# Designing a minibinder for a mycobacterial NYN domain

A lone tyrosine marks this site on the NYN domain-containing protein from Mycobacteriaceae, sharing a helix with two leucines beside an exposed strand edge. None of these binders has been made or assayed, so every structure and outcome is a prediction.

Target sequence: MRTKGLKARTVHLVDLENVVGSGHVTELAARRVRAVYMGTGVVAPDDHVIVGVSHHNLLAAGYGWPDAGLRVRSGADGADLVLQEVMTTENLEGRFGAAILVTGDGGFAHSVAALTGRGLPLGVIAPKGRLSAALRLAASAAREIAFTPGVNTSWSA

Starting binder, 67 residues: SKQDFLDFLGENAEGFTMAVDFIKKRMLVKAPSGKTKDFDIASILSDDFVKSDPNFIKIQEYILENK

Folding the sequences together gives this model.
């Protein structure tokens, strides 16, 4: 632990395309994921939210979630690769007291294990029913939430 | 500038990364070669560019076509 008794801010790493369940993200879908995630109360005021997307979703993610730090990578699997680059190269364990990775994709398991091995507690939040076994085993904690807003908000249909 | 951004993407489309902040309107673009270029995205994503400029459509299509 870095320091006892200090509030440690958390970095949140959001795999937006995985959460949406599509390689094509609309601004509306990004706004809805943002509303759900921020509504959980897990993001403290001083926390950092990083959203990773492939390059073709840059504008949708940026306009839909403008208060996030956006990381964009071109090429195949761009969103996964760019978030893993953040996890390996941005010294998160020296800058934050904890991390939350928002994805169900087991392809992150190695990066999760490496980051926790460097001393950063890391929780995983996955879309309901989509948490990989590899992530559950690698993470310090794991939970699932529904990212589909309730259908009872009929005025928005 | 818009043209500088388009030129940089056109020569560095494969494997580039960006760190973008829509509140601060800053963007750092990094090519696979390691070359970086910093842009003020307000000059790229201004209302005039976004709403009516056909080059904005080209930027989105170019980005989508150059995975």
């Amino acid at each position: 632990m870095r320091t006892k008794g200090l509030k440690a801010r958390t970095v949140h790493l959001v795999d937006l395309e995985n959460v949406v369940g599509s390689g094509h993200v609309t601004e509306l879908a990004a706004r809805r994921v943002r509303a759900v995630y921020m509504g959980t109360g897990v993001v403290a005021p001083d926390d950092h939210v990083i959203v990773g997307v492939s390059h073709h979703n840059l504008l949708a993610a940026g306009y839909g979630w403008p208060d996030a730090g956006l990381r964009v990578r071109s090429g195949a699997d761009g969103a996964d690769l760019v978030l893993q680059e953040v996890m390996t190269t941005e010294n998160l364990e020296g800058r934050f007291g904890a991390a939350i990775l928002v994805t169900g994709d087991g392809g992150f398991a190695h990066s999760v294990a490496a980051l926790t091995g460097r001393g950063l507690p890391l929780g995983v939040i996955a879309p309901k029913g989509r948490l990989s076994a590899a992530l559950r085993l690698a993470a310090s904690a794991a939970r699932e939430i529904a990212f589909t807003p309730g259908v009872n908000t009929s005025w928005s249909a | 500038s818009k043209q500088d951004f388009l030129d940089f993407l056109g020569e560095n489309a494969e494997g580039f990364t960006m760190a973008v902040d829509f509140i601060k309107k800053r963007m750092l673009v990094k090519a696979p070669s390691g070359k970086t270029k910093d842009f003020d995205i307000a000059s790229i994503l201004s209302d005039d560019f976004v709403k009516s400029d056909p080059n904005f459509i080209k930027i989105q299509e170019y980005i989508l076509e150059n995975k």

The binder's first strand pairs with the target's Leu70–Ser74 strand. In the following loop, binder Phe22 nestles among target Leu58, Gly62, Tyr63, Pro66 and Leu70. Each step makes substitutions in the template, the best binder so far.

## E14W + L64I

Problem: What does E14W + L64I do in a loop and the second helix?

Solution: The score is about level, and the template stays. Like the glutamate, binder Trp14 only grazes target Ser74, while position 64 has no lasting contact.

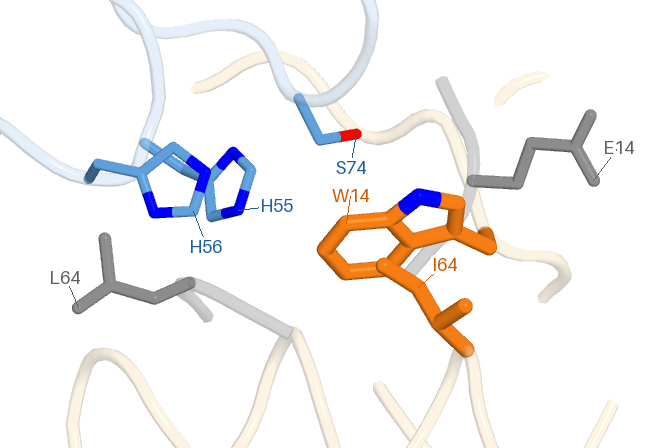
E14W + L64I with target His55, His56 and Ser74; old side chains are gray, new ones orange and target residues blue. These views use one predicted model apiece and draw its polar contacts as dashes; the text goes by what most predictions agree on, which may be fewer bonds.

## E14N

Problem: How does the loop substitution E14N fare?

Solution: It ties with the template and is dropped. Binder Asn14 loses the faint touch on target Ser74, which seems to matter little.

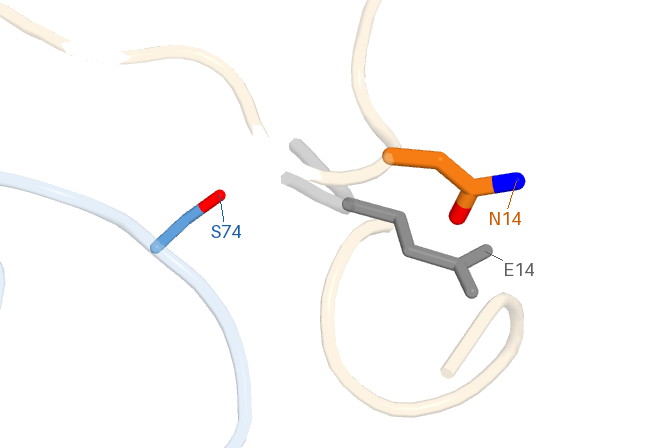
E14N beside target Ser74.

## F22L + L64F

Problem: What follows from F22L + L64F?

Solution: This pair is inferior by the score, with no reliable pose. Leucine probably underfills the hydrophobic target pocket that holds binder Phe22, though Phe64, away from the interface, may contribute.

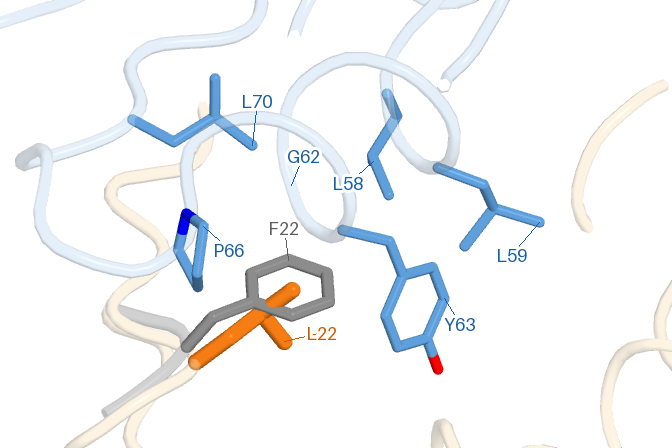
F22L with target Leu58, Leu59, Gly62, Tyr63, Pro66 and Leu70.

## L6K + A19R + E65K

Problem: How does L6K + A19R + E65K, spanning both helices and the first strand, compare?

Solution: It is superior by the score and becomes the template. Binder Arg19 lies against target Arg71, as alanine did, despite their like charges; positions 6 and 65 make no lasting contact. The pose moves, and binder Phe16 and Met18 lose their packing on target Ser74 and Leu58, respectively. These contacts do not explain the gain.

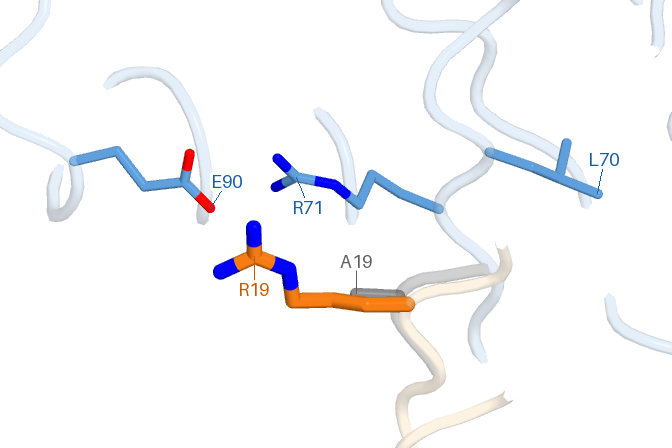
A19R with target Leu70, Arg71 and Glu90.

## K51A

Problem: What comes of K51A in a binder loop?

Solution: The variant is far superior by the score and is carried forward. Neither side chain contacts the target steadily, so the effect is presumably indirect. The binder resettles, bringing its first helix onto the target: Lys2 and Lys6 meet target Leu59, and Phe5 meets target Leu58. Binder residues 13, 15 and 16 give up backbone hydrogen bonds to target Ser74.

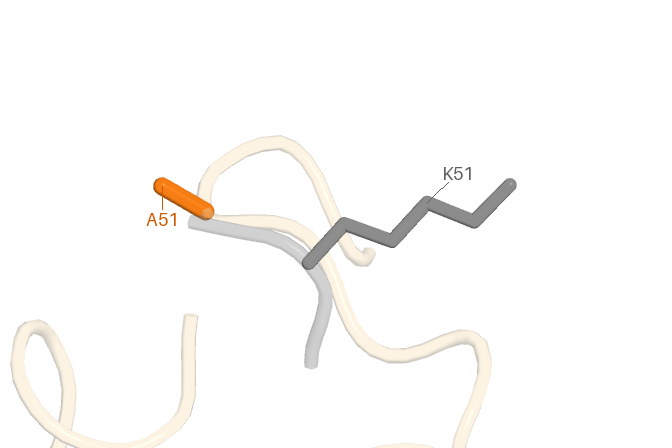
K51A, with the old binder laid onto the new pose and no target residue near enough to draw.

## G10Y + V20L

Problem: What does G10Y + V20L do in the first helix and strand?

Solution: By the score it is inferior, and the template stands. Binder Tyr10 rests on target His55, where glycine only brushed. Binder Leu20 keeps valine's backbone bond and packing with target Leu70 and also reaches Val72. The added bulk may fit poorly, though the contacts show no clear cause.

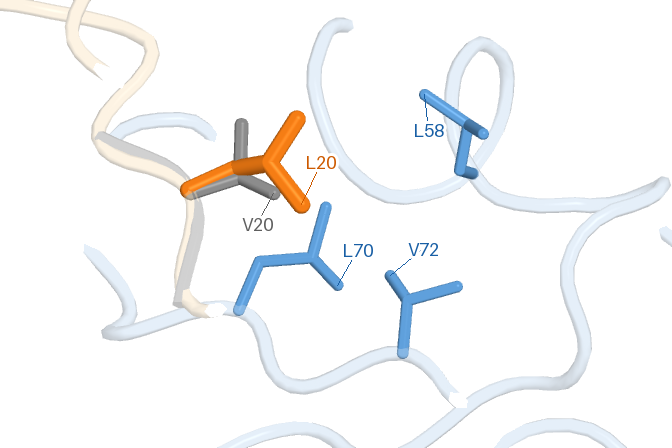
V20L with target Leu58, Leu70 and Val72.

## Y62W

Problem: How does Y62W in the second helix fare?

Solution: The score is essentially unchanged, as is the template. Neither ring at binder position 62 engages the target steadily.

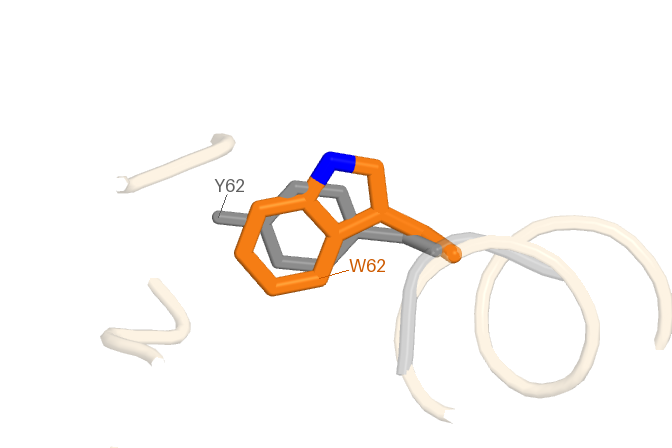
Y62W, with no target residue near enough to draw.

## F5W + L9R + T17G

Problem: What happens with F5W + L9R + T17G in the first helix and strand?

Solution: The result is far inferior by the score, and its placement is uncertain. In the template, binder Phe5 touches target Leu58, Leu9's backbone bonds to target Ser74, and Thr17 covers target Arg73 and Val82. Glycine removes that cover and may loosen the strand, but any of the three could be responsible.

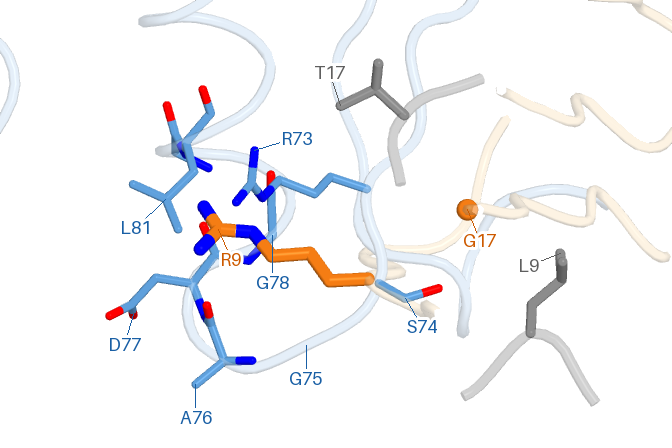
L9R + T17G laid onto the earlier pose, with target Arg73–Gly78, Asp80 and Leu81.

## K6W + R19P + L45I

Problem: Where does K6W + R19P + L45I rank?

Solution: It is far inferior by the score, with no dependable pose. Binder Lys6, Arg19 and Leu45 contact target Leu59, Arg71 and Tyr63, respectively, in the template. Proline is a plausible cause, since it lacks an amide hydrogen and distorts strands, but it is not tested alone.

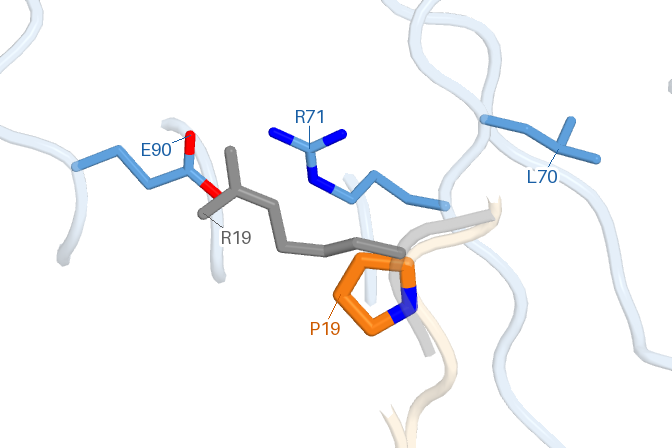
R19P with target Leu70, Arg71 and Glu90.

## K6G + F22I + I23T

Problem: What is the effect of K6G + F22I + I23T?

Solution: By the score, this variant is far inferior, and it finds no convincing pose. All three substitutions reduce nonpolar surface: binder residue 6 at target Leu59, residue 22 in the pocket, and residue 23 at target Pro66. Their separate costs are unknown.

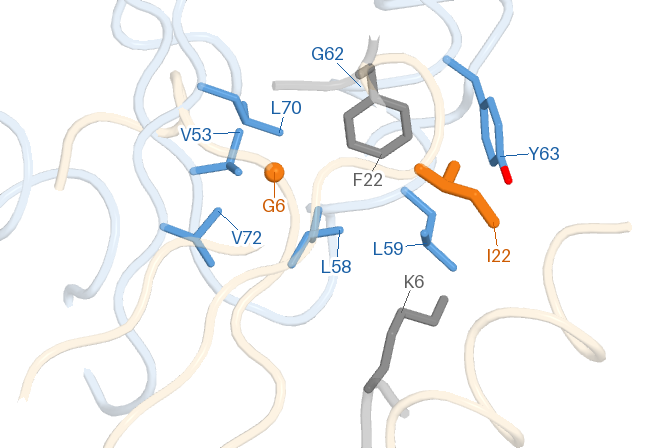
K6G + F22I laid onto the earlier pose, with target Leu58, Leu59, Gly62, Tyr63 and Leu70 among those drawn.

## K6L + A13K

Problem: How does K6L + A13K, in the first helix and next loop, compare?

Solution: The two designs score about alike, so the template remains. Binder Leu6 replaces lysine's hydrocarbon stem against target Leu59, and Lys13, like alanine, skims target Ser74. Binder Val20 gains contact with target Leu58, without evident benefit.

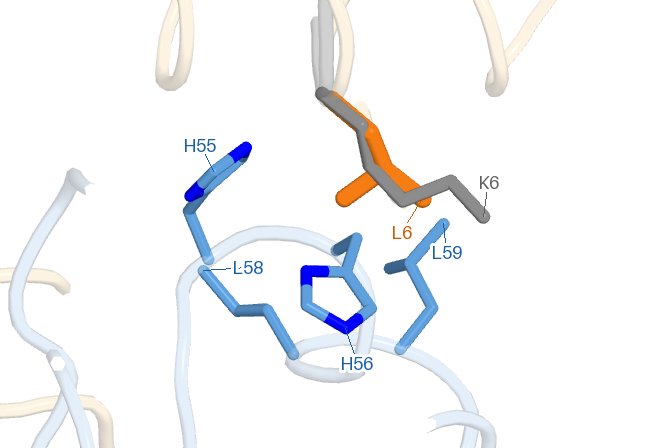
K6L with target His55, His56, Leu58 and Leu59.

## T17S

Problem: What does T17S do in the first strand?

Solution: Serine is far inferior by the score. Lacking threonine's methyl group, binder Ser17 keeps target Arg73 but loses Val82. The pose shifts: binder Gly15 and Phe16 regain hydrogen bonds to target Ser74, while the first helix leaves target Leu58 and Leu59. Threonine's branched shape probably steadies both the strand and its seating.

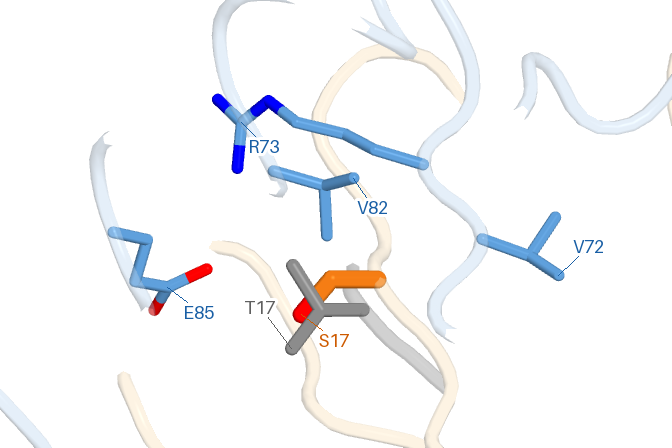
T17S with target Val72, Arg73, Val82 and Glu85.

## K6L + M18F

Problem: What results from K6L + M18F in the first helix and strand?

Solution: Superior by the score, this pair becomes the template. Binder Phe18 keeps methionine's backbone bond and packing with target Val72, and Leu6 stays on target Leu59. Binder Lys2 gains a hydrogen bond to target Tyr63, Gly15 pairs with target Ser74, and Val20 reaches target Leu58. K6L changed little alongside A13K, which hints at a role for the rigid ring without isolating it.

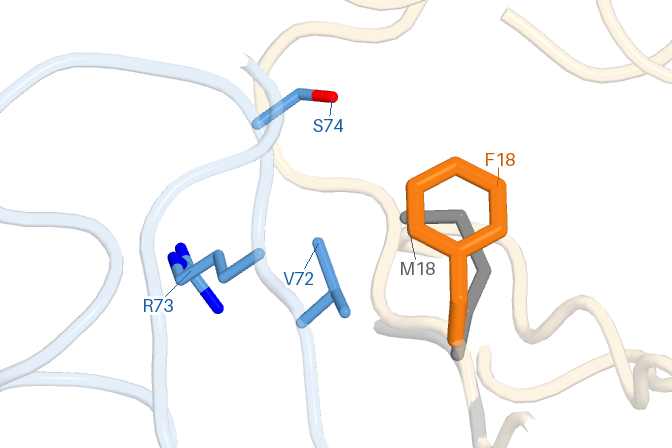
M18F with target Val72, Arg73 and Ser74.

## F18L + L45I

Problem: How does F18L + L45I, in the first strand and a loop, fare?

Solution: The score barely moves, and the template is kept. Binder Leu18 preserves the contacts with target Val72, so a ring seems optional. Binder Ile45 adds packing to its backbone bond with target Tyr63. Gains elsewhere, including hydrogen bonds from binder Thr17 to target Arg73 and Glu85, may offset the loss of Lys2's bond and the backbone pairing at target Ser74.

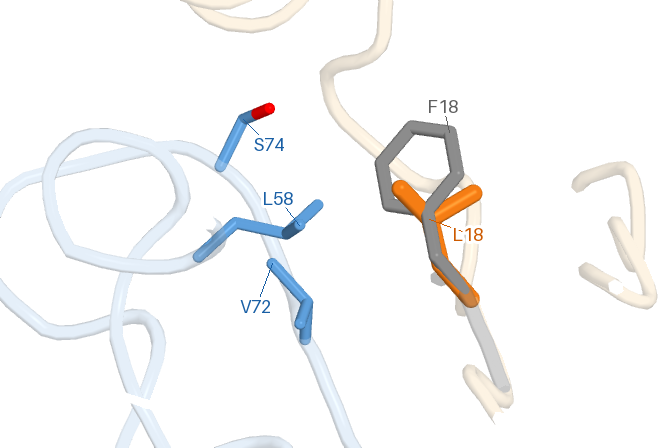
F18L with target Leu58, Val72 and Ser74.

## K2Y + F5L + R19W

Problem: What follows from K2Y + F5L + R19W in the first helix and strand?

Solution: The variant is inferior by the score and is set aside. Binder Tyr2 keeps target Leu59 but loses the bond to Tyr63, and the smaller binder Leu5 leaves target Leu58. Binder Trp19 covers target Arg71 and Glu90 but cannot form the salt bridge that the template's Arg19 makes with Glu90. Binder Thr17 and Val20 also lose packing, which a few new contacts apparently fail to repay.

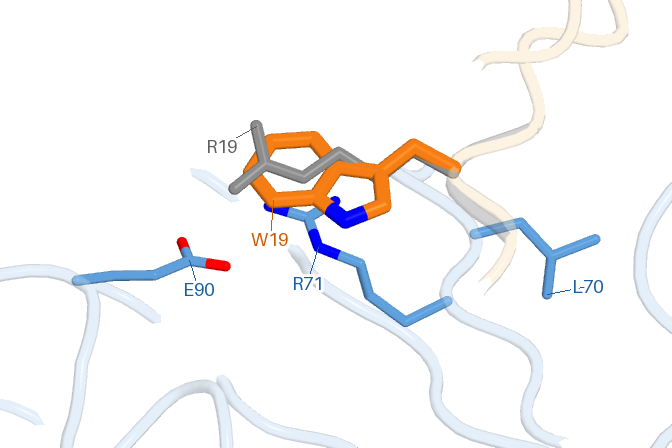
R19W with target Leu70, Arg71 and Glu90.

## L6E

Problem: What does L6E do in the first helix?

Solution: It matches the template by the score and is not adopted. Binder Glu6 still touches target Leu59, adds His56, and hydrogen-bonds to the backbone of target Leu58 and Leu59. Binder Phe5 gains target Leu59, but Arg19 loses its salt bridge, so the changes may cancel.

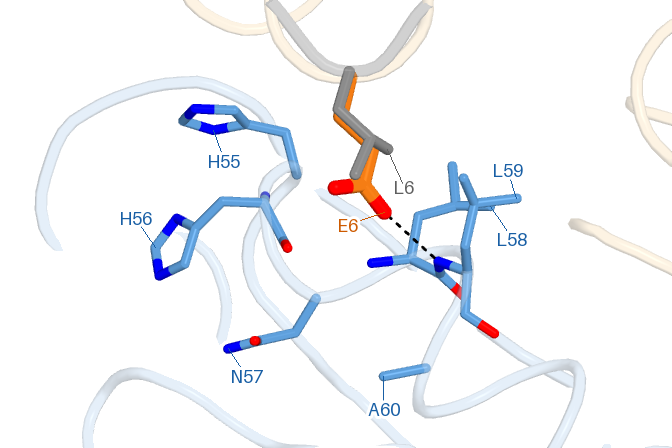
L6E with target His55–Ala60.

## L9G + V20M + K30Y

Problem: How does L9G + V20M + K30Y, across the first helix and two strands, compare?

Solution: The trio is far inferior by the score, with no trustworthy pose. Glycine may weaken the helix where binder Leu9 bonds to target Ser74. Methionine replaces compact binder Val20 against target Leu58 and Leu70, and tyrosine removes binder Lys30's salt bridge with target Glu85. Any of these could matter.

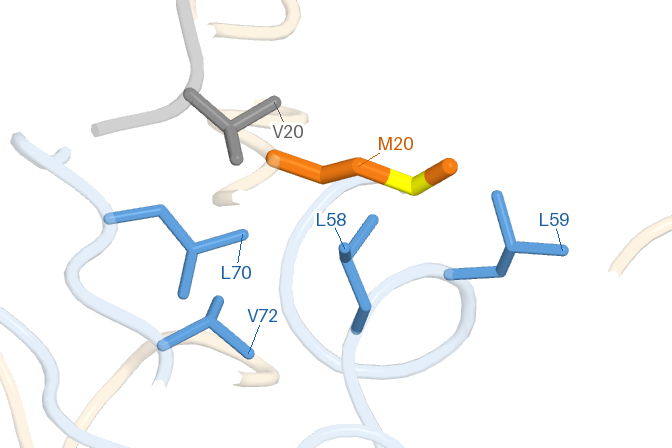
V20M laid onto the earlier pose, with target Leu58, Leu59, Leu70 and Val72.

## The final design

The best design carries M18F + A19R + K51A + E65K, with position 6 back at leucine. It is far superior to the start by the score, and its interface is confidently predicted.

Final sequence: SKQDFLDFLGENAEGFTFRVDFIKKRMLVKAPSGKTKDFDIASILSDDFVASDPNFIKIQEYILKNK

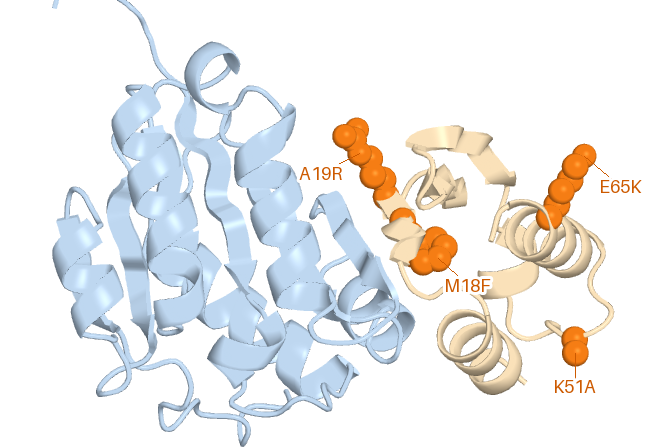
The final complex, target pale blue and binder pale orange, with side chains that differ from the start as orange spheres.

## What this target wants

The predictions favor a binder strand paired with target Leu70, Val72 and Ser74. Along it they favor threonine at 17 over target Val82, phenylalanine or leucine at 18, and compact valine at 20. Binder Phe22 fills the hydrophobic pocket, with Ile23 against target Pro66.

Binder Lys2, Phe5 and residue 6 cover target Leu58 and Leu59, with leucine, lysine or glutamate tolerated at 6. Binder Arg19 and Lys30 complement target Glu90 and Glu85. Alanine is favored at binder position 51, apparently indirectly, while positions 14 and 62 accept the changes tried.

The clearest thing to avoid is serine at 17. Combined substitutions also argue, less directly, against glycine or proline in the contacting helix and strand, longer side chains at 20, and losing the ring at 22.